# Shaping a helical minibinder against RPN8/RPN11

The starting design is an 84-residue minibinder that lays two helices against its target, the proteasome lid subunit RPN8/RPN11 from Cyclobacteriaceae.

Target: MKIIFSKTLLDEILGQVEFVNEESCGFLFGTIQIQSKRISDFIKAENINRENKKIRFEIAPKDYFKAEDLALEKGWRLLGVYHTHLDSPPFPSKTDLKFAFEEFSYIIISLNNQKFSSLKSWTLNRKREFIEEEIEITAN

Starting design: SLFERSRAALRAKNRELSKKNDAAEAEYDRRIAEIDAEFGDDDEEGIRRRAEAREELREANYSYVKEFRAEARKMDRILEEAEQ

Modelled complex:
Amino acid sequence: MKIIFSKTLLDEILGQVEFVNEESCGFLFGTIQIQSKRISDFIKAENINRENKKIRFEIAPKDYFKAEDLALEKGWRLLGVYHTHLDSPPFPSKTDLKFAFEEFSYIIISLNNQKFSSLKSWTLNRKREFIEEEIEITAN
Amino acid sequence: SLFERSRAALRAKNRELSKKNDAAEAEYDRRIAEIDAEFGDDDEEGIRRRAEAREELREANYSYVKEFRAEARKMDRILEEAEQ
């Protein structure tokens, strides 16, 4: 699966997540083709994790239903979620696996000293293993 | 069209599952109130019961979100096949 992600949209997300001292998260919207997902928009979600928001994130189930309704209203699909890692690489944790949904794309944005470092996209296969997805960053 | 009917069905399913999720949240709140009436914040049995109630709620929440995701995947396959 290839994830098509505009530089403009990535910069908009980075503007909301850089310099934040907790893991940020949000929903990704767009369209699904045979071998690709095109991200058209995003919305930031509240991180409601009660243990440690610096190393974990949690999105309220109510926010999933709201995101799904917004996607259907706009003629999009909810493609997945993004979240940030603070000073760690963009690899999914064991905690990320526990409540992951099959066929969702999980974009992990690594921040180094609160500034963008790298990103990767992951999807969950039928064996519940994260598989890396290719990201294509487009000029616009 | 098939696309428009599919969206309407998914929006209806989303509302149904959202209502079930709201009911689960309300039941959890009632359960917590019952535990709080019987056990203090530092009571080990109360702590265990609150954790059990929270875990049961998380499992219910996850199941409803997963059910919607499964329905959305089925609809995507139907639309995909109709285009071929």

Binder helix 1 runs along the target helix that bears F65, D69 and L72. Helix 2 covers target P61, F99 and F101 and forms salt bridges with target E58, E68, R77 and E103. All structures and binding effects here are computed, and none has been tested by experiment.

Each design mutates the working design, the best binder found up to that point.

## Charged and peripheral positions on both helices

Q: Does R to A at position 11 improve the fit with the target?

A: No, predicted binding is about unchanged. On helix 1, binder R11 pairs with target D69 and rests against L72 and E73, while alanine only grazes L72. Binder N14 gains a hydrogen bond to target D69, which may compensate. The starting design remains the working design.

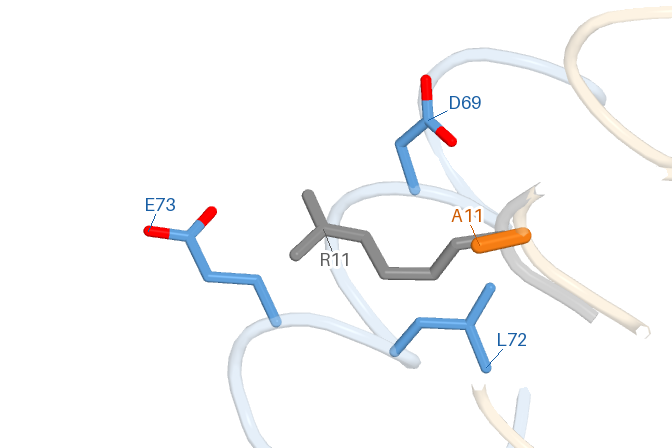
R to A at position 11, with the old side chain gray, the new one orange, and target D69, L72 and E73 blue. Only one of the repeated predictions is pictured each time, with dashes for its possible hydrogen bonds; the text follows the consensus of the predictions, so the two can differ.

Q: With M to E at position 75, would the complex be more or less stable?

A: About equally stable in the model, so methionine stays. Neither side chain at this helix 2 position keeps contact with the target. Elsewhere, target D69 swaps a salt bridge with binder R11 for a hydrogen bond with binder N14.

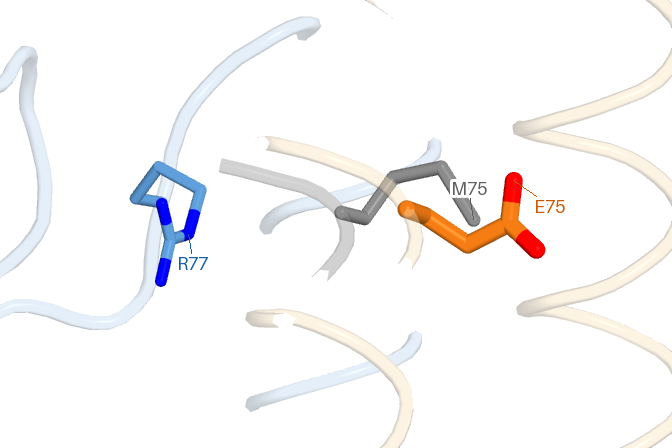
M to E at position 75, shown with target R77.

Q: Can a design with R to H at position 58 out-bind the working design?

A: No, the prediction is a tie. Binder R58, on helix 2, lies against target F99 but close to the positive K98. Histidine gives up both the packing and the likely repulsion, which may cancel out, and only brushes target E58.

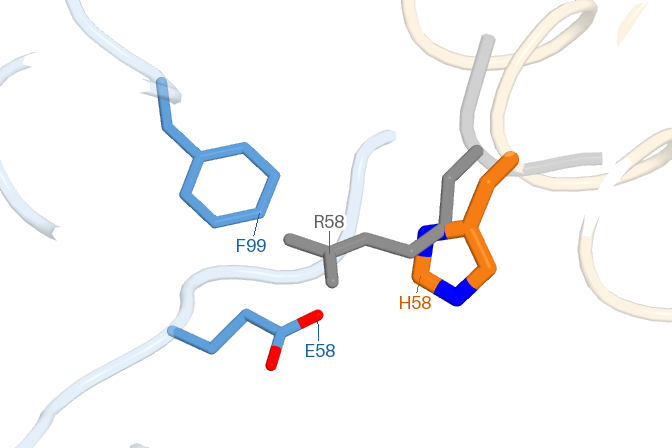
R to H at position 58, shown with target E58 and F99.

Q: Does R to Y at position 58 make the surfaces more complementary?

A: No, modelled binding stays about level. The ring lies against target P61 and F99, while binder Y62 moves its hydrogen bond from the backbone of target A100 to that of F99. Position 58 appears tolerant in this setting, and arginine stays.

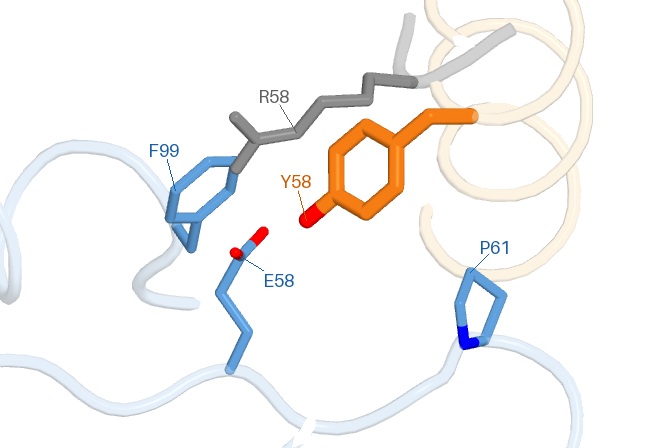
R to Y at position 58, shown with target E58, P61 and F99.

Q: If R to F at position 7 goes into the binder, is the complex more or less stable?

A: Far less stable, by prediction. Binder R7, early in helix 1, rests on target L72. With phenylalanine the binder sits differently, and the ring meets target Y64, F65, E68, F101 and F104. Helix 2 normally covers that largely aromatic patch, so the new ring may draw the binder into a poorer arrangement.

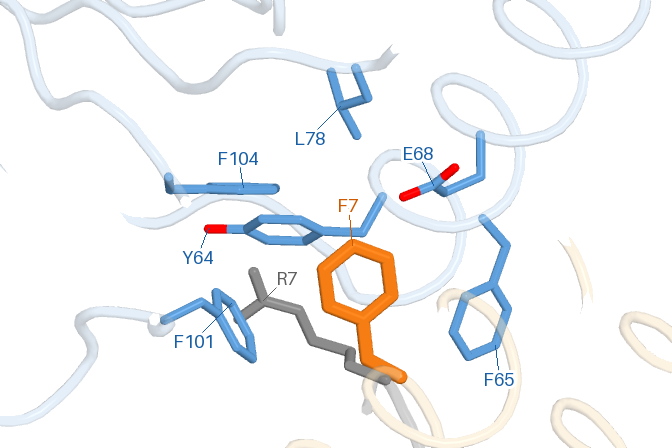
R to F at position 7, with the old binder overlaid on the new pose, among target Y64, F65, E68, L78, F101 and F104.

## Helix 2 and the target's loops

Q: Can R to Y at position 54 give tighter binding than the working design?

A: Yes, it is predicted to, and the mutation is carried forward. Binder R54 forms a salt bridge with target E58, whereas tyrosine leans on target R50 in a loop. Binder Y28 also gains a hydrogen bond to that arginine. A neutral aromatic ring is plausibly a better neighbour for it than another positive charge.

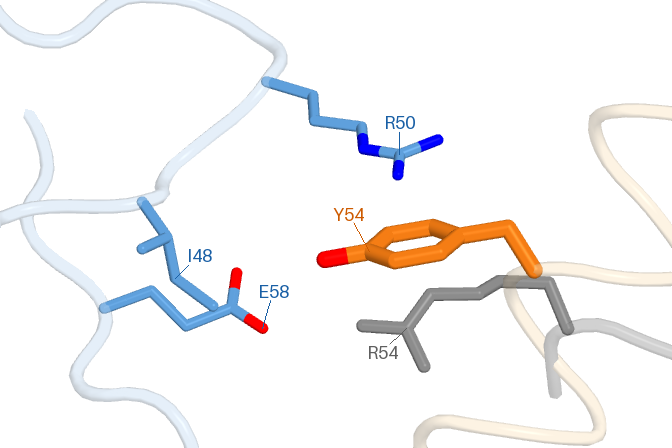
R to Y at position 54, shown with target I48, R50 and E58.

Q: Does N to Q at position 61 improve complementarity?

A: No, computed binding hardly moves. Both amides rest against target P61, so the extra length seems to add little. Binder R58 shifts from target F99 to P61, and the working design keeps its asparagine.

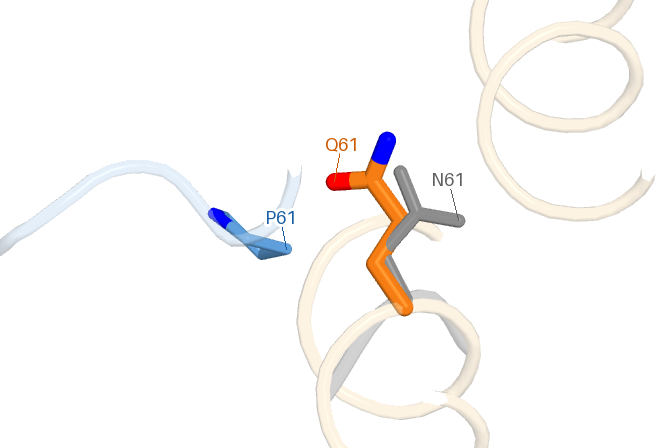
N to Q at position 61, shown with target P61.

Q: Would R to G at position 69 leave the complex more or less stable?

A: Less stable in the model. Binder R69 forms salt bridges with target E68 and E103 and lies against F101 and F104. Glycine retains only a faint contact with target E103. The loss of charge pairing and packing probably explains the drop, and glycine may also loosen the helix.

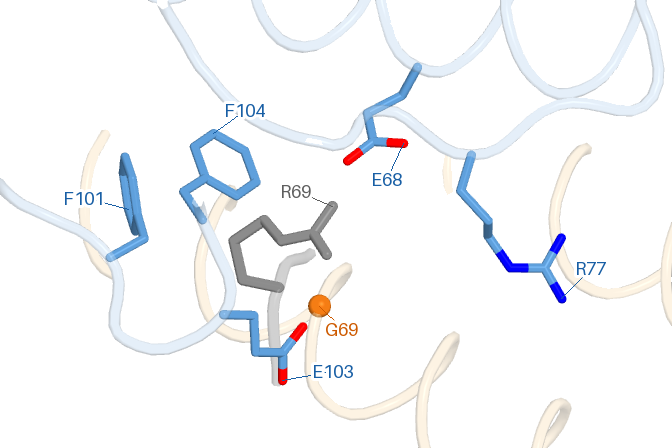
R to G at position 69, shown with target E68, R77, F101, E103 and F104.

## Helix 1 and accompanying sites on helix 2

Q: Can a design with S to N at position 18, Y to R at position 64 and D to N at position 76 out-bind the working design?

A: No, they tie in the prediction. Binder position 18 still touches target F65, and position 64 still only skims it. Binder N76 stays against target R77 without the salt bridge that aspartate makes. Target F65 loses binder N21 but gains binder F68. None of the mutations is kept.

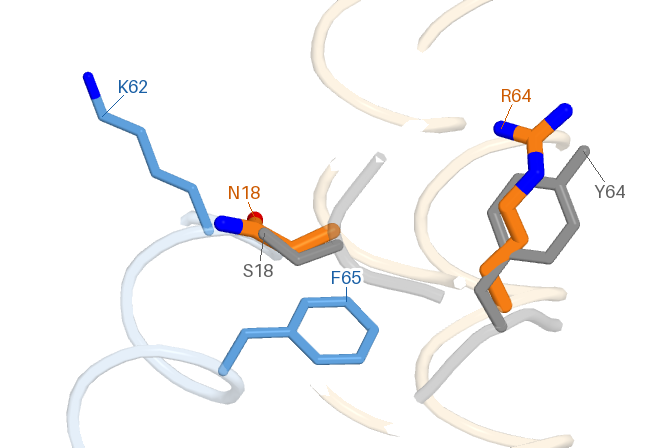
S to N at position 18 and Y to R at position 64, shown with target K62 and F65.

Q: Do N to W at position 14, L to K at position 17 and S to E at position 18 improve the fit?

A: No, expected binding is much the same. Tryptophan spreads across target P61, K62 and F65 but gives up asparagine's hydrogen bond to the F65 backbone. The newly charged binder residues 17 and 18 largely lose their packing against target F65. Gains and losses may balance, and the working design stands.

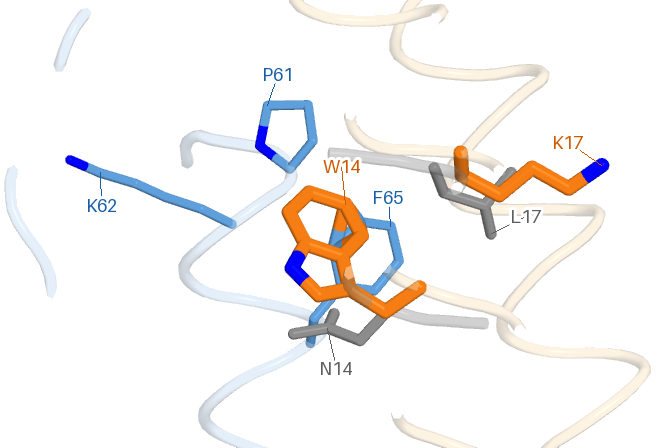
N to W at position 14 and L to K at position 17, with the old binder overlaid on the new pose, beside target P61, K62 and F65.

Q: With N to H at position 21, R to K at position 31 and D to T at position 76, is the complex more or less stable?

A: More stable, by prediction, and all three join the working design. Binder position 21 moves from target K62 and F65 to P61, where ring can meet ring. Position 31 has no lasting target contact either way, and binder T76 gives up the salt bridge with target R77.

Elsewhere, binder R7 pairs with target D69, binder E25 pairs with target R50, and binder Y54 hydrogen-bonds to the R50 backbone. These links may outweigh contacts lost at binder positions 10, 11 and 14, but no single mutation can take the credit.

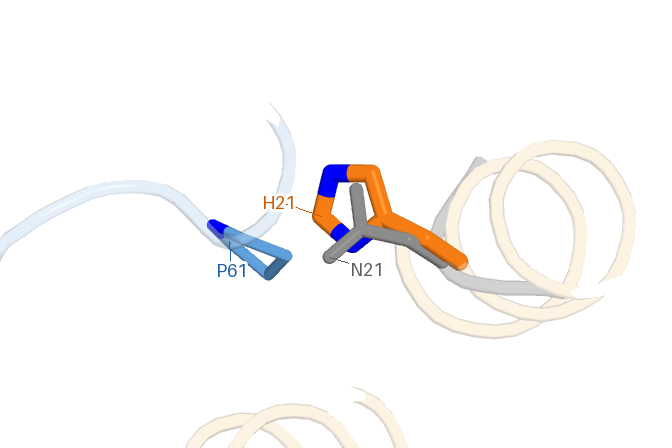
N to H at position 21, with the old binder overlaid on the new pose, beside target P61.

Q: Can F to H at position 3, Y to A at position 28 and R to H at position 58 together beat the working design?

A: No, predicted binding falls short. Binder position 3 trades packing against target L72 for a hydrogen bond to its backbone, and position 28 loses a light contact with target R50. Binder H58 still touches target E58 and F99 but lacks the salt bridge that arginine now makes with E58. Binder Y54 also loses its hydrogen bonds to target R50 and E58.

A weakened polar network is a plausible cause, though the mutations cannot be separated. Histidine at position 58 ties in the starting design, where that salt bridge is absent.

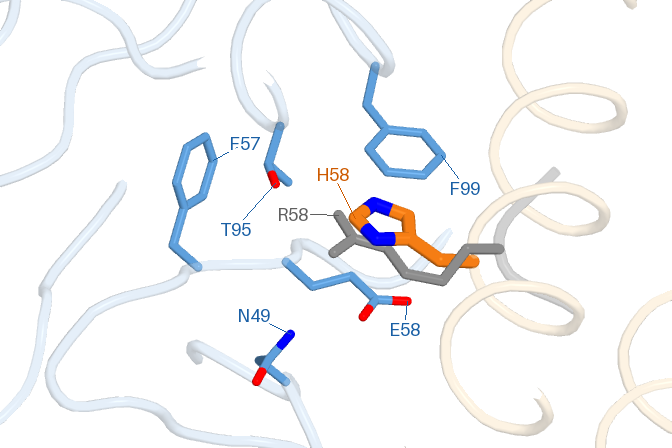
R to H at position 58, shown with target N49, F57, E58, T95 and F99.

## Around target R50 and the aromatic surface

Q: Does L to R at position 57 make a better match for the target?

A: No, modelled binding is essentially unchanged. On helix 2, binder L57 scarcely reaches target R50. Arginine pairs with target E58 and hydrogen-bonds to the I48 backbone, but presses its charge against R50. That repulsion and the loss of binder Y54's hydrogen bonds may offset the gains, and leucine stays.

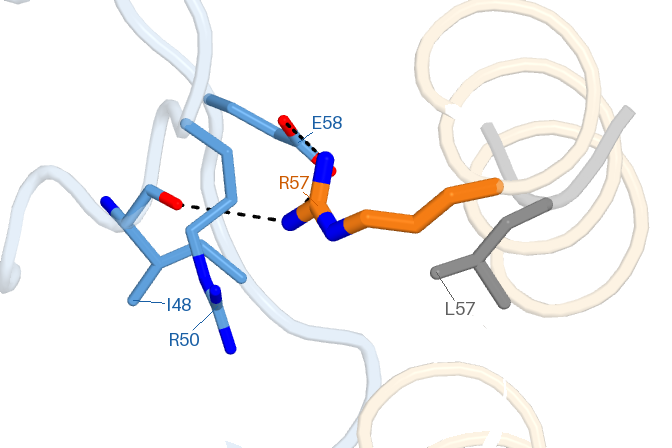
L to R at position 57, shown with target I48, R50 and E58.

Q: If D to N at position 36 enters the binder, does the complex gain or lose stability?

A: It is predicted to be about equally stable. Neither residue at this helix 1 position holds a target contact, which fits the lack of response to removing the charge.

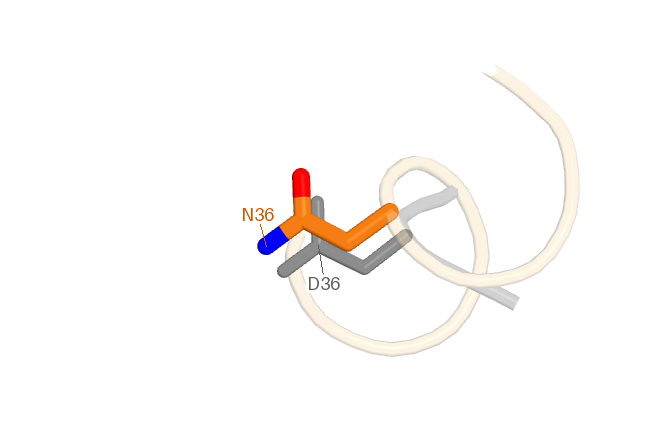
D to N at position 36, with no target residue near enough to be drawn.

Q: Can a design with Y to I at position 62 out-bind the working design?

A: No, it is expected to bind more weakly. Binder Y62, on helix 2, lies along target F99, A100 and F101 and hydrogen-bonds to the A100 backbone and to R128. Isoleucine touches both phenylalanines but cannot make those bonds. Binder R69 also slips off target F101. Hydrophobic contact alone seems insufficient here.

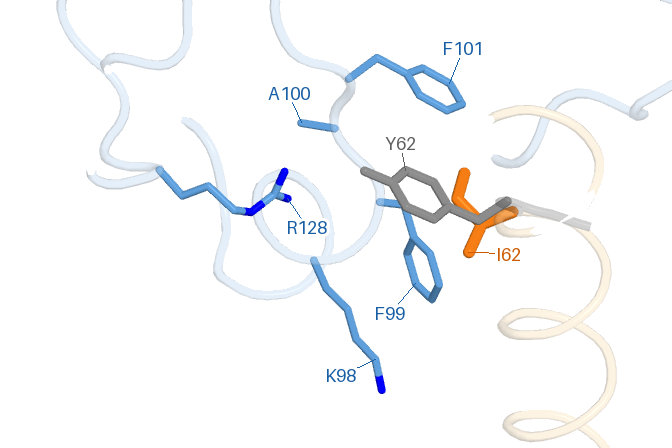
Y to I at position 62, shown with target K98, F99, A100, F101 and R128.

Q: Does N to M at position 14 improve complementarity at the interface?

A: No, computed binding is about the same. Methionine keeps asparagine's contact with target F65 and also reaches D69. The added contact brings no clear benefit, perhaps because a nonpolar side chain offers little to a carboxylate.

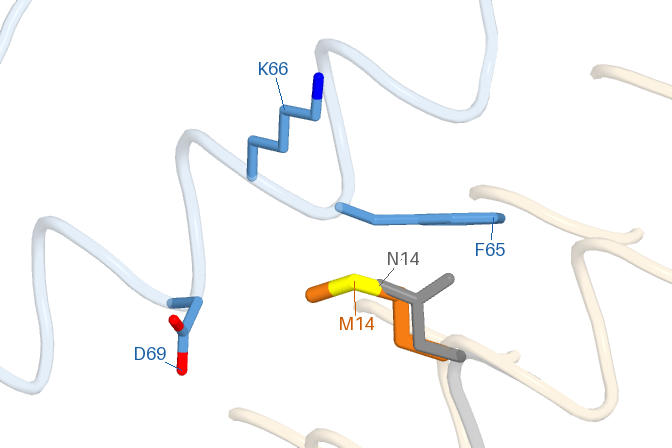
N to M at position 14, shown with target F65, K66 and D69.

## The interface as a whole

The best design carries N to H at position 21, R to K at position 31, R to Y at position 54 and D to T at position 76. It is predicted to bind far better than the starting design, and its interface is modelled with confidence.

Final design: SLFERSRAALRAKNRELSKKHDAAEAEYDRKIAEIDAEFGDDDEEGIRRRAEAYEELREANYSYVKEFRAEARKMTRILEEAEQ

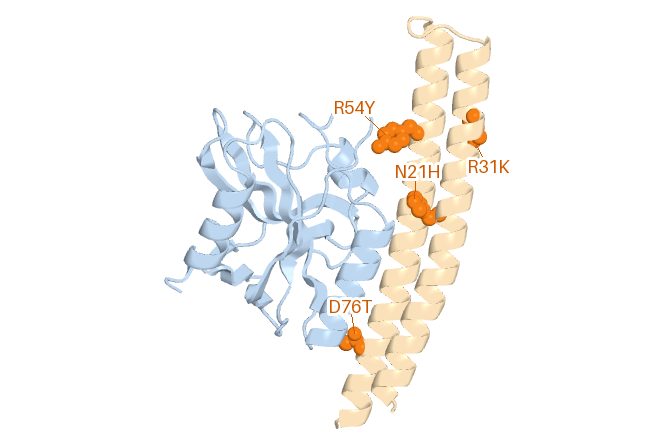
The final complex, with the target pale blue, the binder pale orange and the side chains that differ from the start as orange spheres.

The predictions favor a binder anchored by helix 2, using side chains that both pack and make polar bonds: tyrosine at position 54 against target R50, tyrosine at 62 along target F99 to F101, and arginine at 69 beside target E68, F101 and F104. Arginine at 58 may matter once it pairs with target E58.

On helix 1, the favored design sets H21 against target P61, covers target F65 with N14 and L17, and pairs R7 and E25 with target D69 and R50. Binder positions 11, 14, 36, 57, 61 and 75 accept the single mutations tried without predicted gain.

The models argue against phenylalanine at position 7, glycine at 69 and isoleucine at 62. They also suggest avoiding changes that cost binder Y54 its hydrogen bonds, even when new contacts appear in exchange.